The target is a YdhG-like domain-containing protein. The site of interest spans several strands, the loops around them and a few helical residues, and it mixes aromatic rings and methionines with charged side chains.

The target's sequence is: MLRPFDNYFDRLNEPVKGCLLALKDFISGFDDAITQEWKYSMPFFYHKGKMLCYFHIHKKTGEPYIGFVDGGLLDFPELVQEKRARMKILPINPEVDIDLALVGSILKASLDLRK

The binder is a nanobody (VHH), and it starts from this sequence: EVQLVESGGGLVQAGGSLRLFCAASGFTIDDYFMAWLRQAPGKRREWVADISDGGNAMYADSVKDRFTISRDNAKNTVSLQMNSLKPEDTAIYFCARGFPYVDDDDGGWSGLYDYWGQGTQVTVSS

Modelled complex:
């Protein structure tokens, strides 16, 4: 039986599907207190019951990205704020290898804010 | 069923204050971002303020330092204290459950709001 969270990925086309599935596994395994949550018809990752990050596909460009809820408090040049007041996004290019070291660094910085 | 019911709107003189309330039922607000949006006559609905599940508030520039969003998880309510009201604050104010930071076609602040209240009218006279 597929949860709505799981079903989200099942509906994606390659190469986006494989890319986001790999990111899902990486984020979910990054810390024991991270949970998968289905909110607002999007896959979210929570840490100790609070929103950490989410996946979304940019409406205009069709490009996937990771939204970081605390992104505005982080100082990573790869994070894009645009008109967002609080959050920053990490655009994901599904046609190239995922920079998991970068994603891990952002996740660690996000978790360090919660101590 | 999920319901959001706004109250506290009315007619007020410029410079005055109002406090809006949003009563939630059918879910607990504890794990959700909650927001206030408004729609002035002839304009698109615009984001006013939101409060994270952790209690962190953010405001549109036009209302910053005049409006305060608060949540009361024990009462399952969200409120918006509006001070120093101006005629341009005249609008229907909506409480919403949703995620206010998702890009859309118009490149502005947009969100995925899955439930809305019916709105409460605020009219600020000069």

Residues are numbered sequentially along each chain, without an antibody numbering scheme. Every structure here is computed, and every outcome comes from comparing predicted interfaces rather than from measurement. Each trial adds mutations to the best design so far, called the template. They fall in the nanobody's binding loops, CDR1, CDR2 and CDR3. The starting design cannot be placed on the target with confidence.

In trial 1, Asp53→Gln/Asn56→Tyr in the binder's CDR2 is expected to lower affinity for the target. The mutations remove a negative charge and replace a small amide with an aromatic ring. Neither design has a reliable pose, so contacts cannot explain the decline. The starting design remains the template.

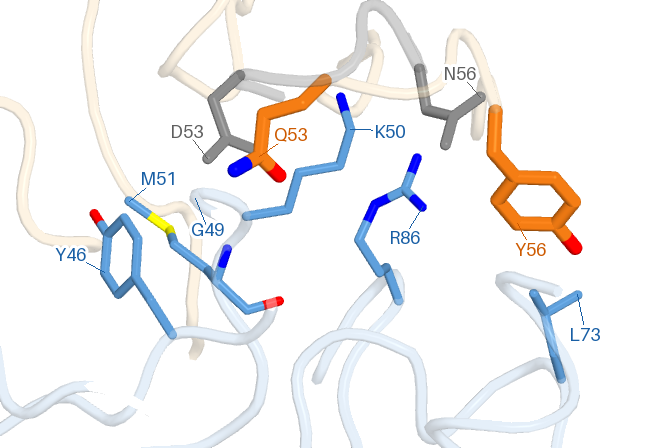
Asp53→Gln/Asn56→Tyr near target Lys50, Met51, Leu73 and Arg86, with old side chains in gray, new ones in orange and target residues in blue. Only one of the repeated predictions is pictured each time, with dashes for its possible hydrogen bonds; the text follows the consensus of the predictions, so the two can differ.

When trial 2 introduces Asp103→Tyr/Asp114→Ala into the template, predicted binding is essentially unchanged. CDR3 loses two acidic side chains, and the binder's placement stays uncertain. Neither charge appears essential at this stage, but the mutations are not kept.

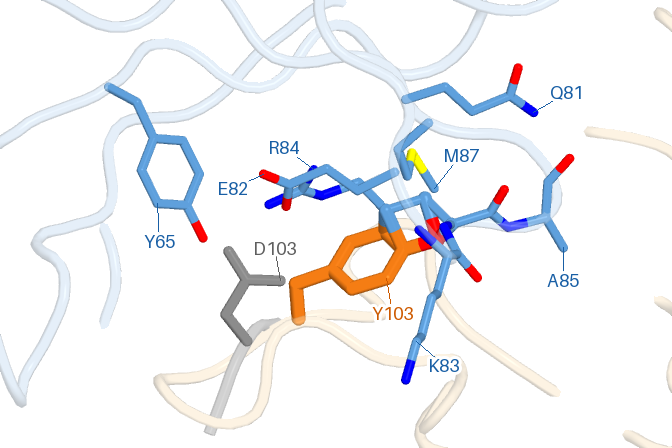
Asp103→Tyr, with target Tyr65, Glu82, Lys83 and Arg84.

Introducing Asp50→Arg/Asp53→Phe/Asp103→Gly in trial 3 is predicted to lower binding. Replacing three aspartates across CDR2 and CDR3, one with arginine, shifts the binder's charge sharply in the positive direction. Without a dependable pose, that effect cannot be separated from the changes in shape.

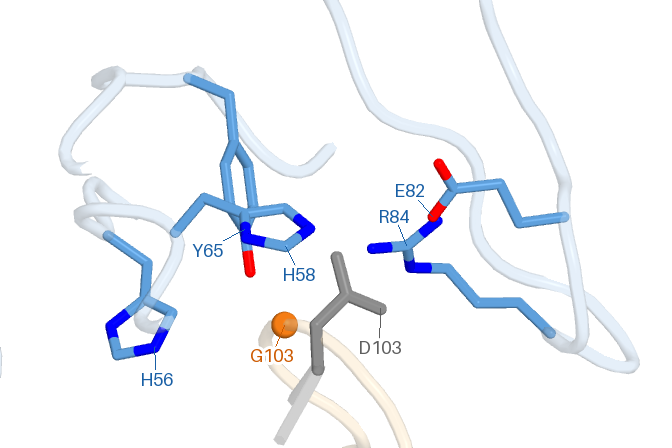
Asp103→Gly, with target His56, His58, Tyr65 and Arg84.

In the Ser52→Arg/Gly98→Val/Leu112→Ile variant of trial 4, the modelled association is weaker than in the template. CDR2 gains a long, positive side chain, while CDR3 gains two residues that branch close to the backbone and restrict its movement. The complex is too uncertain to show which change matters.

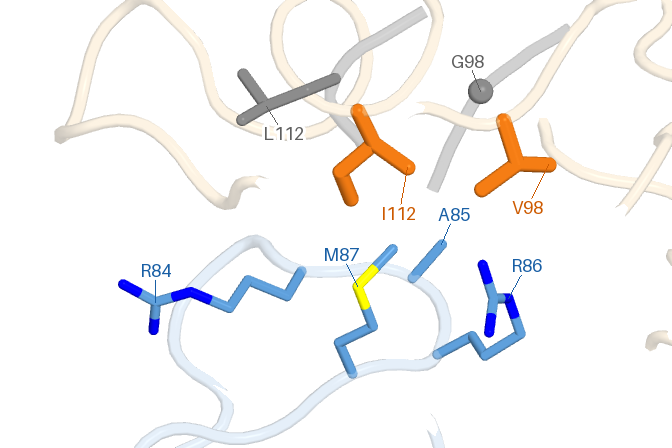
Gly98→Val/Leu112→Ile near target Arg84, Arg86 and Met87, with the old binder laid onto the new pose.

In trial 5, Asp53→Met/Phe99→Trp/Leu112→Ile is expected to reduce affinity. An acid in CDR2 becomes hydrophobic, and CDR3 receives a larger ring and a differently branched side chain. There are again no trustworthy contacts to interpret, and the template stays as it is.

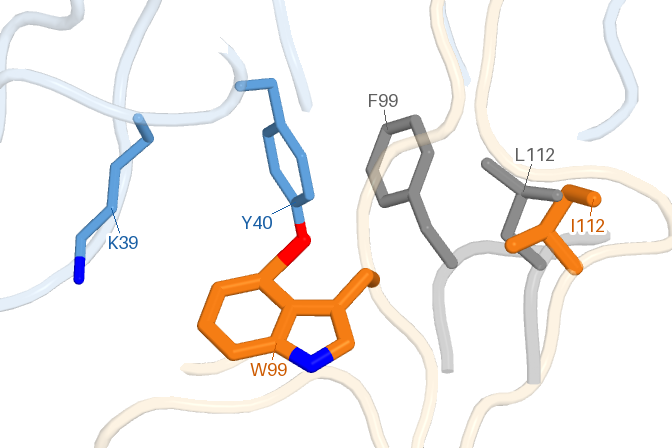
Phe99→Trp/Leu112→Ile near target Lys39 and Tyr40, with the old binder laid onto the new pose.

With Phe99→Val/Asp104→Asn introduced in trial 6, computed binding stays about the same. CDR3 gives up an aromatic ring and a negative charge, and the variant is set aside. Since neither design settles on the target, this tolerance says little about what a well-formed interface would need.

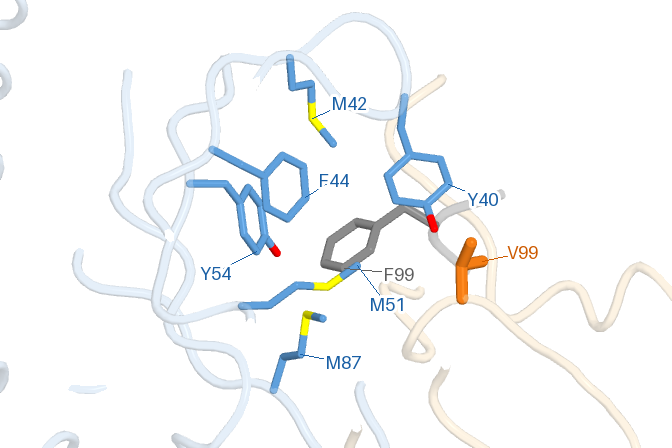
Phe99→Val, with target Tyr40, Met42, Tyr54 and Met87.

Introducing Asp53→Ser/Gly54→Lys in trial 7 is predicted to weaken binding. This stretch of CDR2 turns from negative to positive and loses a flexible glycine, with the pose still unresolved. Every variant that replaces binder Asp53 has fared worse, which suggests the aspartate is useful, although it has never been changed alone.

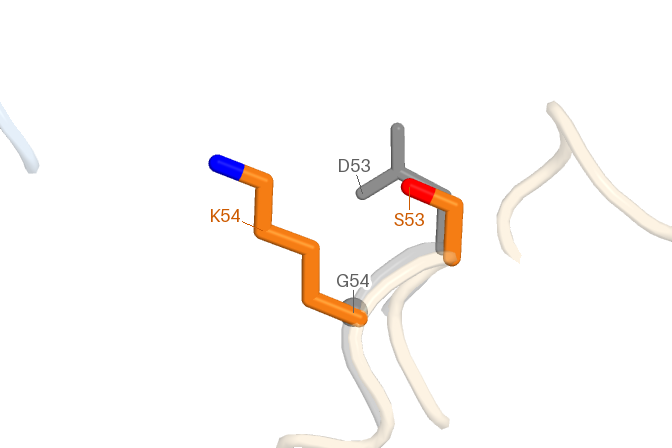
Asp53→Ser/Gly54→Lys, with the old binder laid onto the new pose and no target residue close enough to draw.

In the Asp103→Gln/Trp109→Leu variant of trial 8, predicted binding is about as strong as in the template. A neutral amide replaces an acid in CDR3, and a bulky indole gives way to a smaller aliphatic group. No clear binding arrangement emerges, and neither mutation is carried forward.

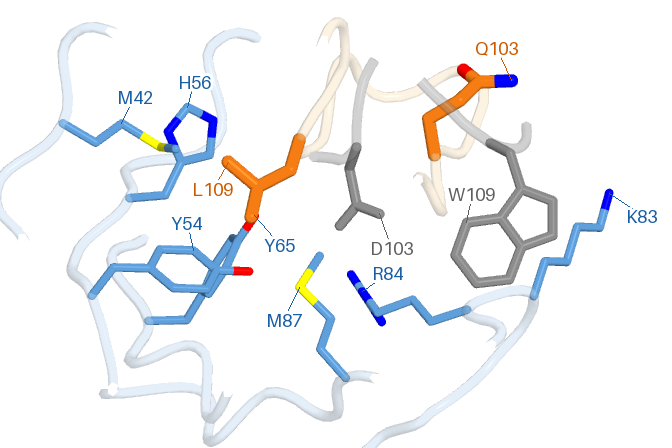
Asp103→Gln/Trp109→Leu, with target Met42, His56, Tyr65 and Arg84.

In trial 9, Met58→Tyr/Asp103→Trp/Trp109→Leu is expected to leave affinity roughly intact. CDR2 gains a ring, while CDR3 loses a tryptophan at one position and gains it at another. Redistributing aromatic bulk this way leaves the placement doubtful, and the starting design is still the template.

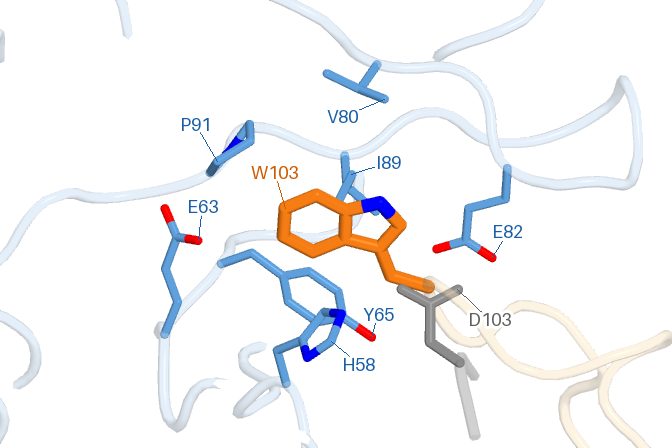
Asp103→Trp, with target His58, Tyr65, Val80 and Ile89.

When trial 10 introduces Phe33→Ile/Met34→Ser into the template's CDR1, predicted binding improves greatly. The binder now adopts a credible pose, with its Ile33 just brushing target Val69, Arg86 and Met87. Binder Ser34 makes no consistent contact with the target.

Such light contacts hardly explain so large a gain. The smaller isoleucine may let the surfaces approach where phenylalanine was in the way. Position 34 usually points into a nanobody's core, so serine there could also reshape the loop. The two effects cannot be separated, and both mutations enter the template.

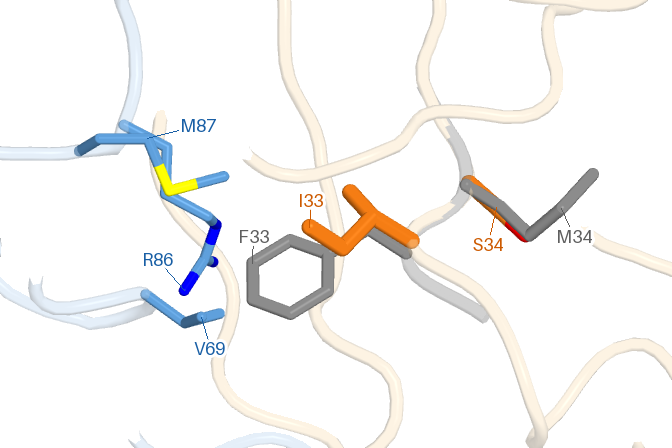
Phe33→Ile/Met34→Ser near target Val69, Arg86 and Met87, with the old binder laid onto the new pose.

Introducing Gly98→Leu/Val102→Ile/Asp106→Thr into CDR3 in trial 11 is predicted to raise binding substantially. Binder Gly98 only grazes target Tyr40, whereas Leu98 forms a backbone hydrogen bond to it and rests against target Met87. Position 102 trades a backbone hydrogen bond to target Arg84 for packing against target Met42 and His56. Position 106 has no lasting contact before or after.

CDR1 also engages more closely: binder Asp31 gains a backbone hydrogen bond to target Lys39, while binder Tyr32 and Ile33 settle against target Tyr40 and Arg86, respectively. Covering the target's methionines with hydrophobic side chains plausibly helps seat the whole binder. This variant becomes the template.

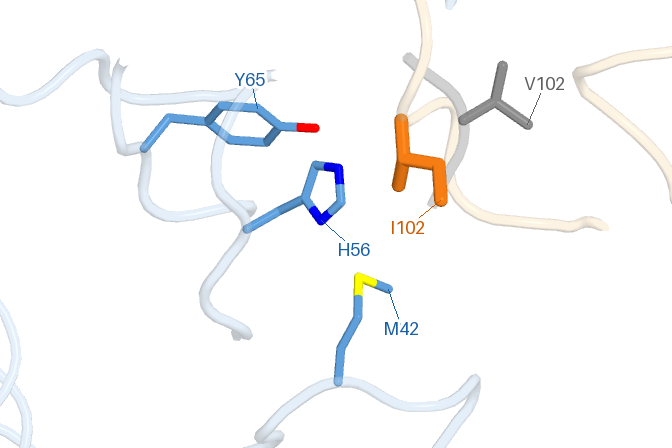
Val102→Ile, with target Met42, His56 and Tyr65.

In the Ile33→Asp/Thr106→Tyr variant of trial 12, the modelled association is far weaker than in the template. Binder Ile33 lies against target Met51 and Arg86, while binder Thr106 has no steady partner. With the mutations, the pose becomes unreliable. Aspartate might look like a good match for the arginine, but burying a charge beside methionine is probably costly. The new tyrosine could also contribute, and both are discarded.

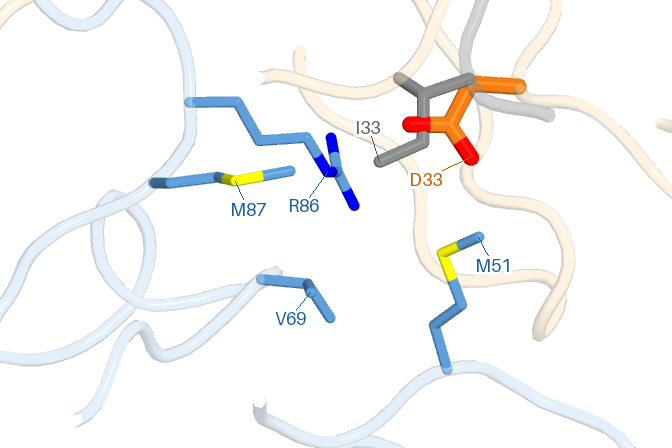
Ile33→Asp, with target Met51, Val69, Arg86 and Met87.

In trial 13, Leu98→Val/Pro100→Met/Tyr101→Ala in CDR3 is expected to lower affinity. The shorter Val98 keeps the backbone hydrogen bond to target Tyr40 but loses the packing against target Met87. Binder Pro100 nestles among target Tyr40, Met42, Tyr54 and Met87, and methionine in its place retains all but Met42.

Binder Tyr101 lies along target Lys83 and Arg84 and makes a backbone hydrogen bond to the latter, all of which alanine gives up. Thinner packing across the loop is the likely cause, and the template is retained.

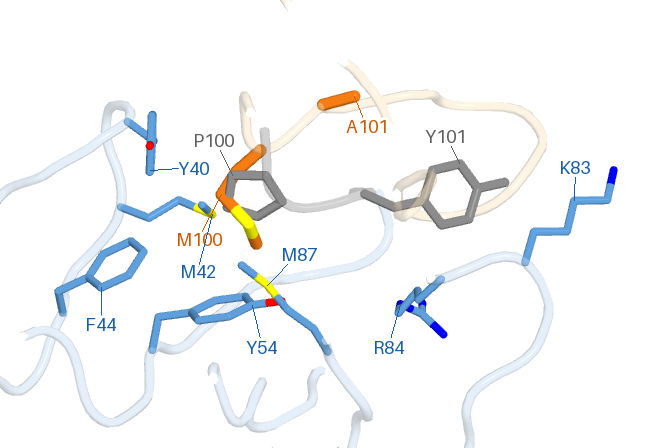
Pro100→Met/Tyr101→Ala, with target Tyr40, Met42, Tyr54, Lys83, Arg84 and Met87.

When trial 14 brings Asp50→Lys/Gly54→Leu into the template's CDR2, computed binding is greatly weakened. Binder Asp50 sits against target Arg86 and forms a salt bridge with it, while binder Gly54 skims target Lys50. The variant has no dependable pose. Lysine probably turns attraction to the arginine into repulsion, though leucine may also crowd a turn suited to glycine.

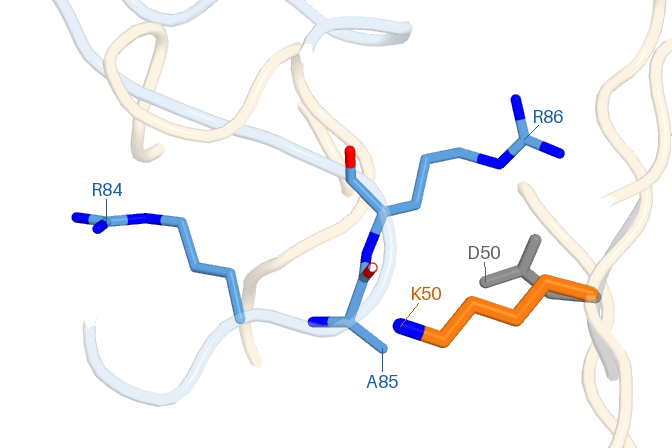
Asp50→Lys near target Arg84, Ala85 and Arg86, with the variant laid onto the template's pose.

Introducing Asp50→Trp/Ala57→Trp/Tyr101→Trp in trial 15 is predicted to lower binding sharply. The mutations remove the acid that pairs with target Arg86, enlarge a small CDR2 residue on the fringe of target Leu73 and Arg86, and replace the ring lying along target Lys83 and Arg84. The binder can no longer be placed reliably, perhaps because of both the lost salt bridge and the added bulk.

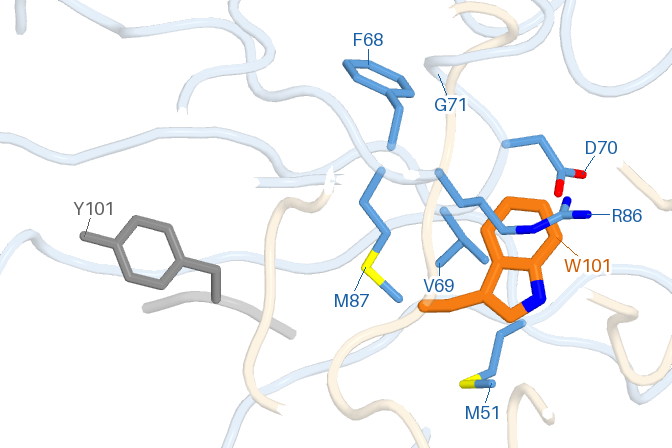
Tyr101→Trp near target Met51, Val69, Arg86 and Met87, with the variant laid onto the template's pose.

In the Ile51→Phe/Pro100→Arg variant of trial 16, predicted binding is far weaker than in the template. Binder Ile51, in CDR2, has only a glancing contact with target Arg86, but binder Pro100 sits within the target's cluster of tyrosines and methionines. Arginine would put a long, charged side chain there and remove proline's backbone constraint. That is a plausible cause, although the variant's pose is uncertain and phenylalanine could disturb CDR2 as well.

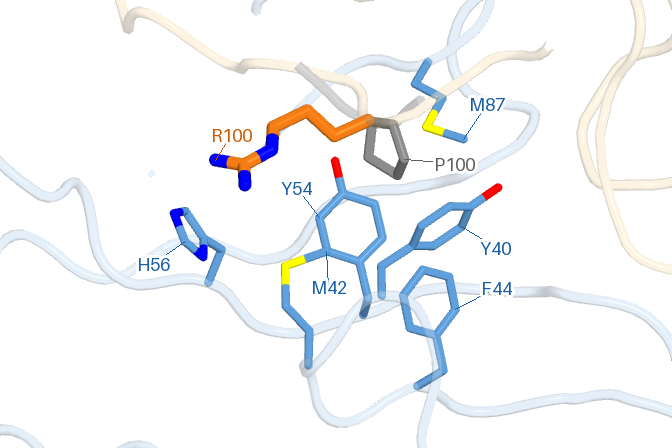
Pro100→Arg near target Tyr40, Met42, Tyr54 and Met87, with the variant laid onto the template's pose.

In trial 17, Tyr101→Val/Ile102→Val/Asp114→Asn in CDR3 is expected to reduce affinity. Binder Val101 loses the tyrosine's hold on target Lys83 and Arg84, and position 102 moves from target Met42 and His56 to target Lys59. Position 114 gives up a faint contact with target Tyr40. Even the unchanged binder Pro100 stops packing against target Met42, which suggests that the loop shifts as a unit. The template stands.

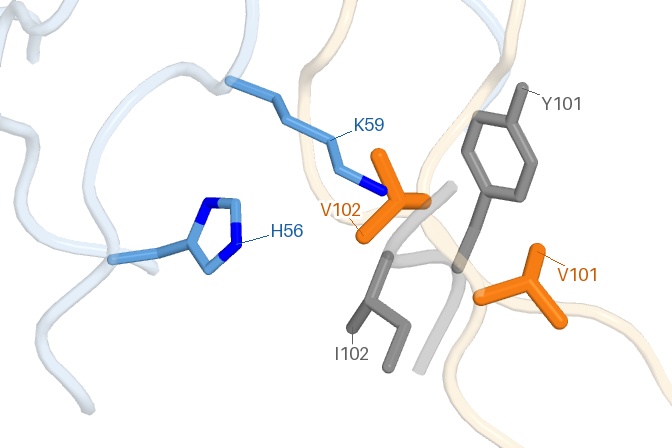
Tyr101→Val/Ile102→Val near target His56 and Lys59, with the old binder laid onto the new pose.

When trial 18 introduces Asp30→Asn/Ile102→Val, modelled binding is essentially unchanged. In CDR1, position 30 loses its backbone hydrogen bond to target Lys50 and now only brushes it. Binder Val102 keeps the packing against target His56 but not Met42.

These contacts seem dispensable. That points toward binder Tyr101 as the more important loss in trial 17, and toward Leu98 as the more important gain in trial 11, though neither is tested alone. The mutations are not kept.

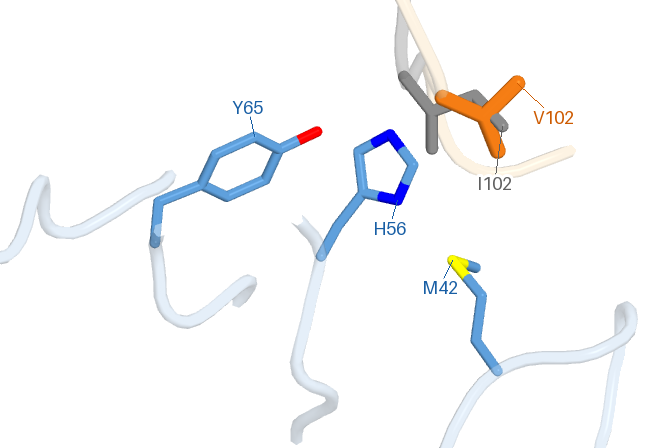
Ile102→Val, with target Met42, His56 and Tyr65.

The best design overall is the one from trial 11, carrying Phe33→Ile/Met34→Ser/Gly98→Leu/Val102→Ile/Asp106→Thr. It is predicted to bind far better than the starting design, with moderate confidence in its modelled interface.

Its sequence is: EVQLVESGGGLVQAGGSLRLFCAASGFTIDDYISAWLRQAPGKRREWVADISDGGNAMYADSVKDRFTISRDNAKNTVSLQMNSLKPEDTAIYFCARLFPYIDDDTGGWSGLYDYWGQGTQVTVSS

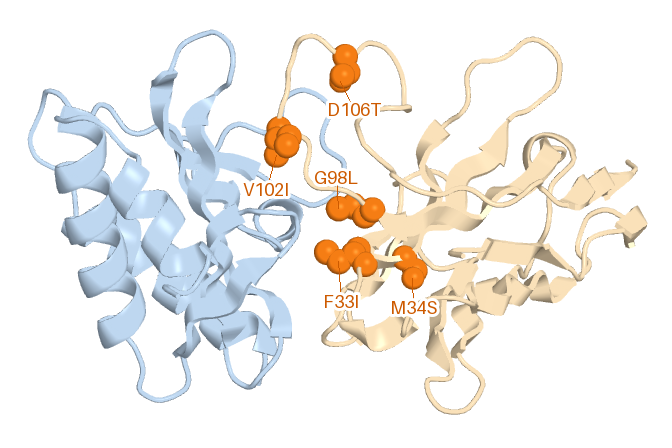
The whole final complex, with the target in pale blue, the binder in pale orange and side chains that differ from the start as orange spheres.

Against this target, the predictions favor a CDR3 that covers the tyrosines and methionines with closely fitting nonpolar side chains. Binder Pro100 sits among target Tyr40, Met42, Tyr54 and Met87, supported by a leucine at 98 long enough to reach Met87 and a phenylalanine at 99 against Tyr40. A tyrosine at 101 suits the long side chains of target Lys83 and Arg84, while 102 appears to accept isoleucine or valine beside target His56.

They also favor surrounding target Arg86 with an acid at binder position 50, a moderately sized hydrophobic residue at 33, a backbone hydrogen bond from Asn56 and packing from Met58. Binder Asp53 looks worth keeping, as it lies against target Lys50 and hydrogen-bonds to the backbone of target Met51. Binder Asp31 and Tyr32 extend the interface along target Lys39 and Tyr40, and Ser34 is best kept with the Ile33 it accompanies.

The changes to avoid, all inferred from combined mutations, are charge at binder positions 33 or 100, a positive or bulky residue at 50, replacement of Asp53 and a small side chain at 101. Overall, the predictions favor snug hydrophobic packing with acids placed beside the target's basic residues.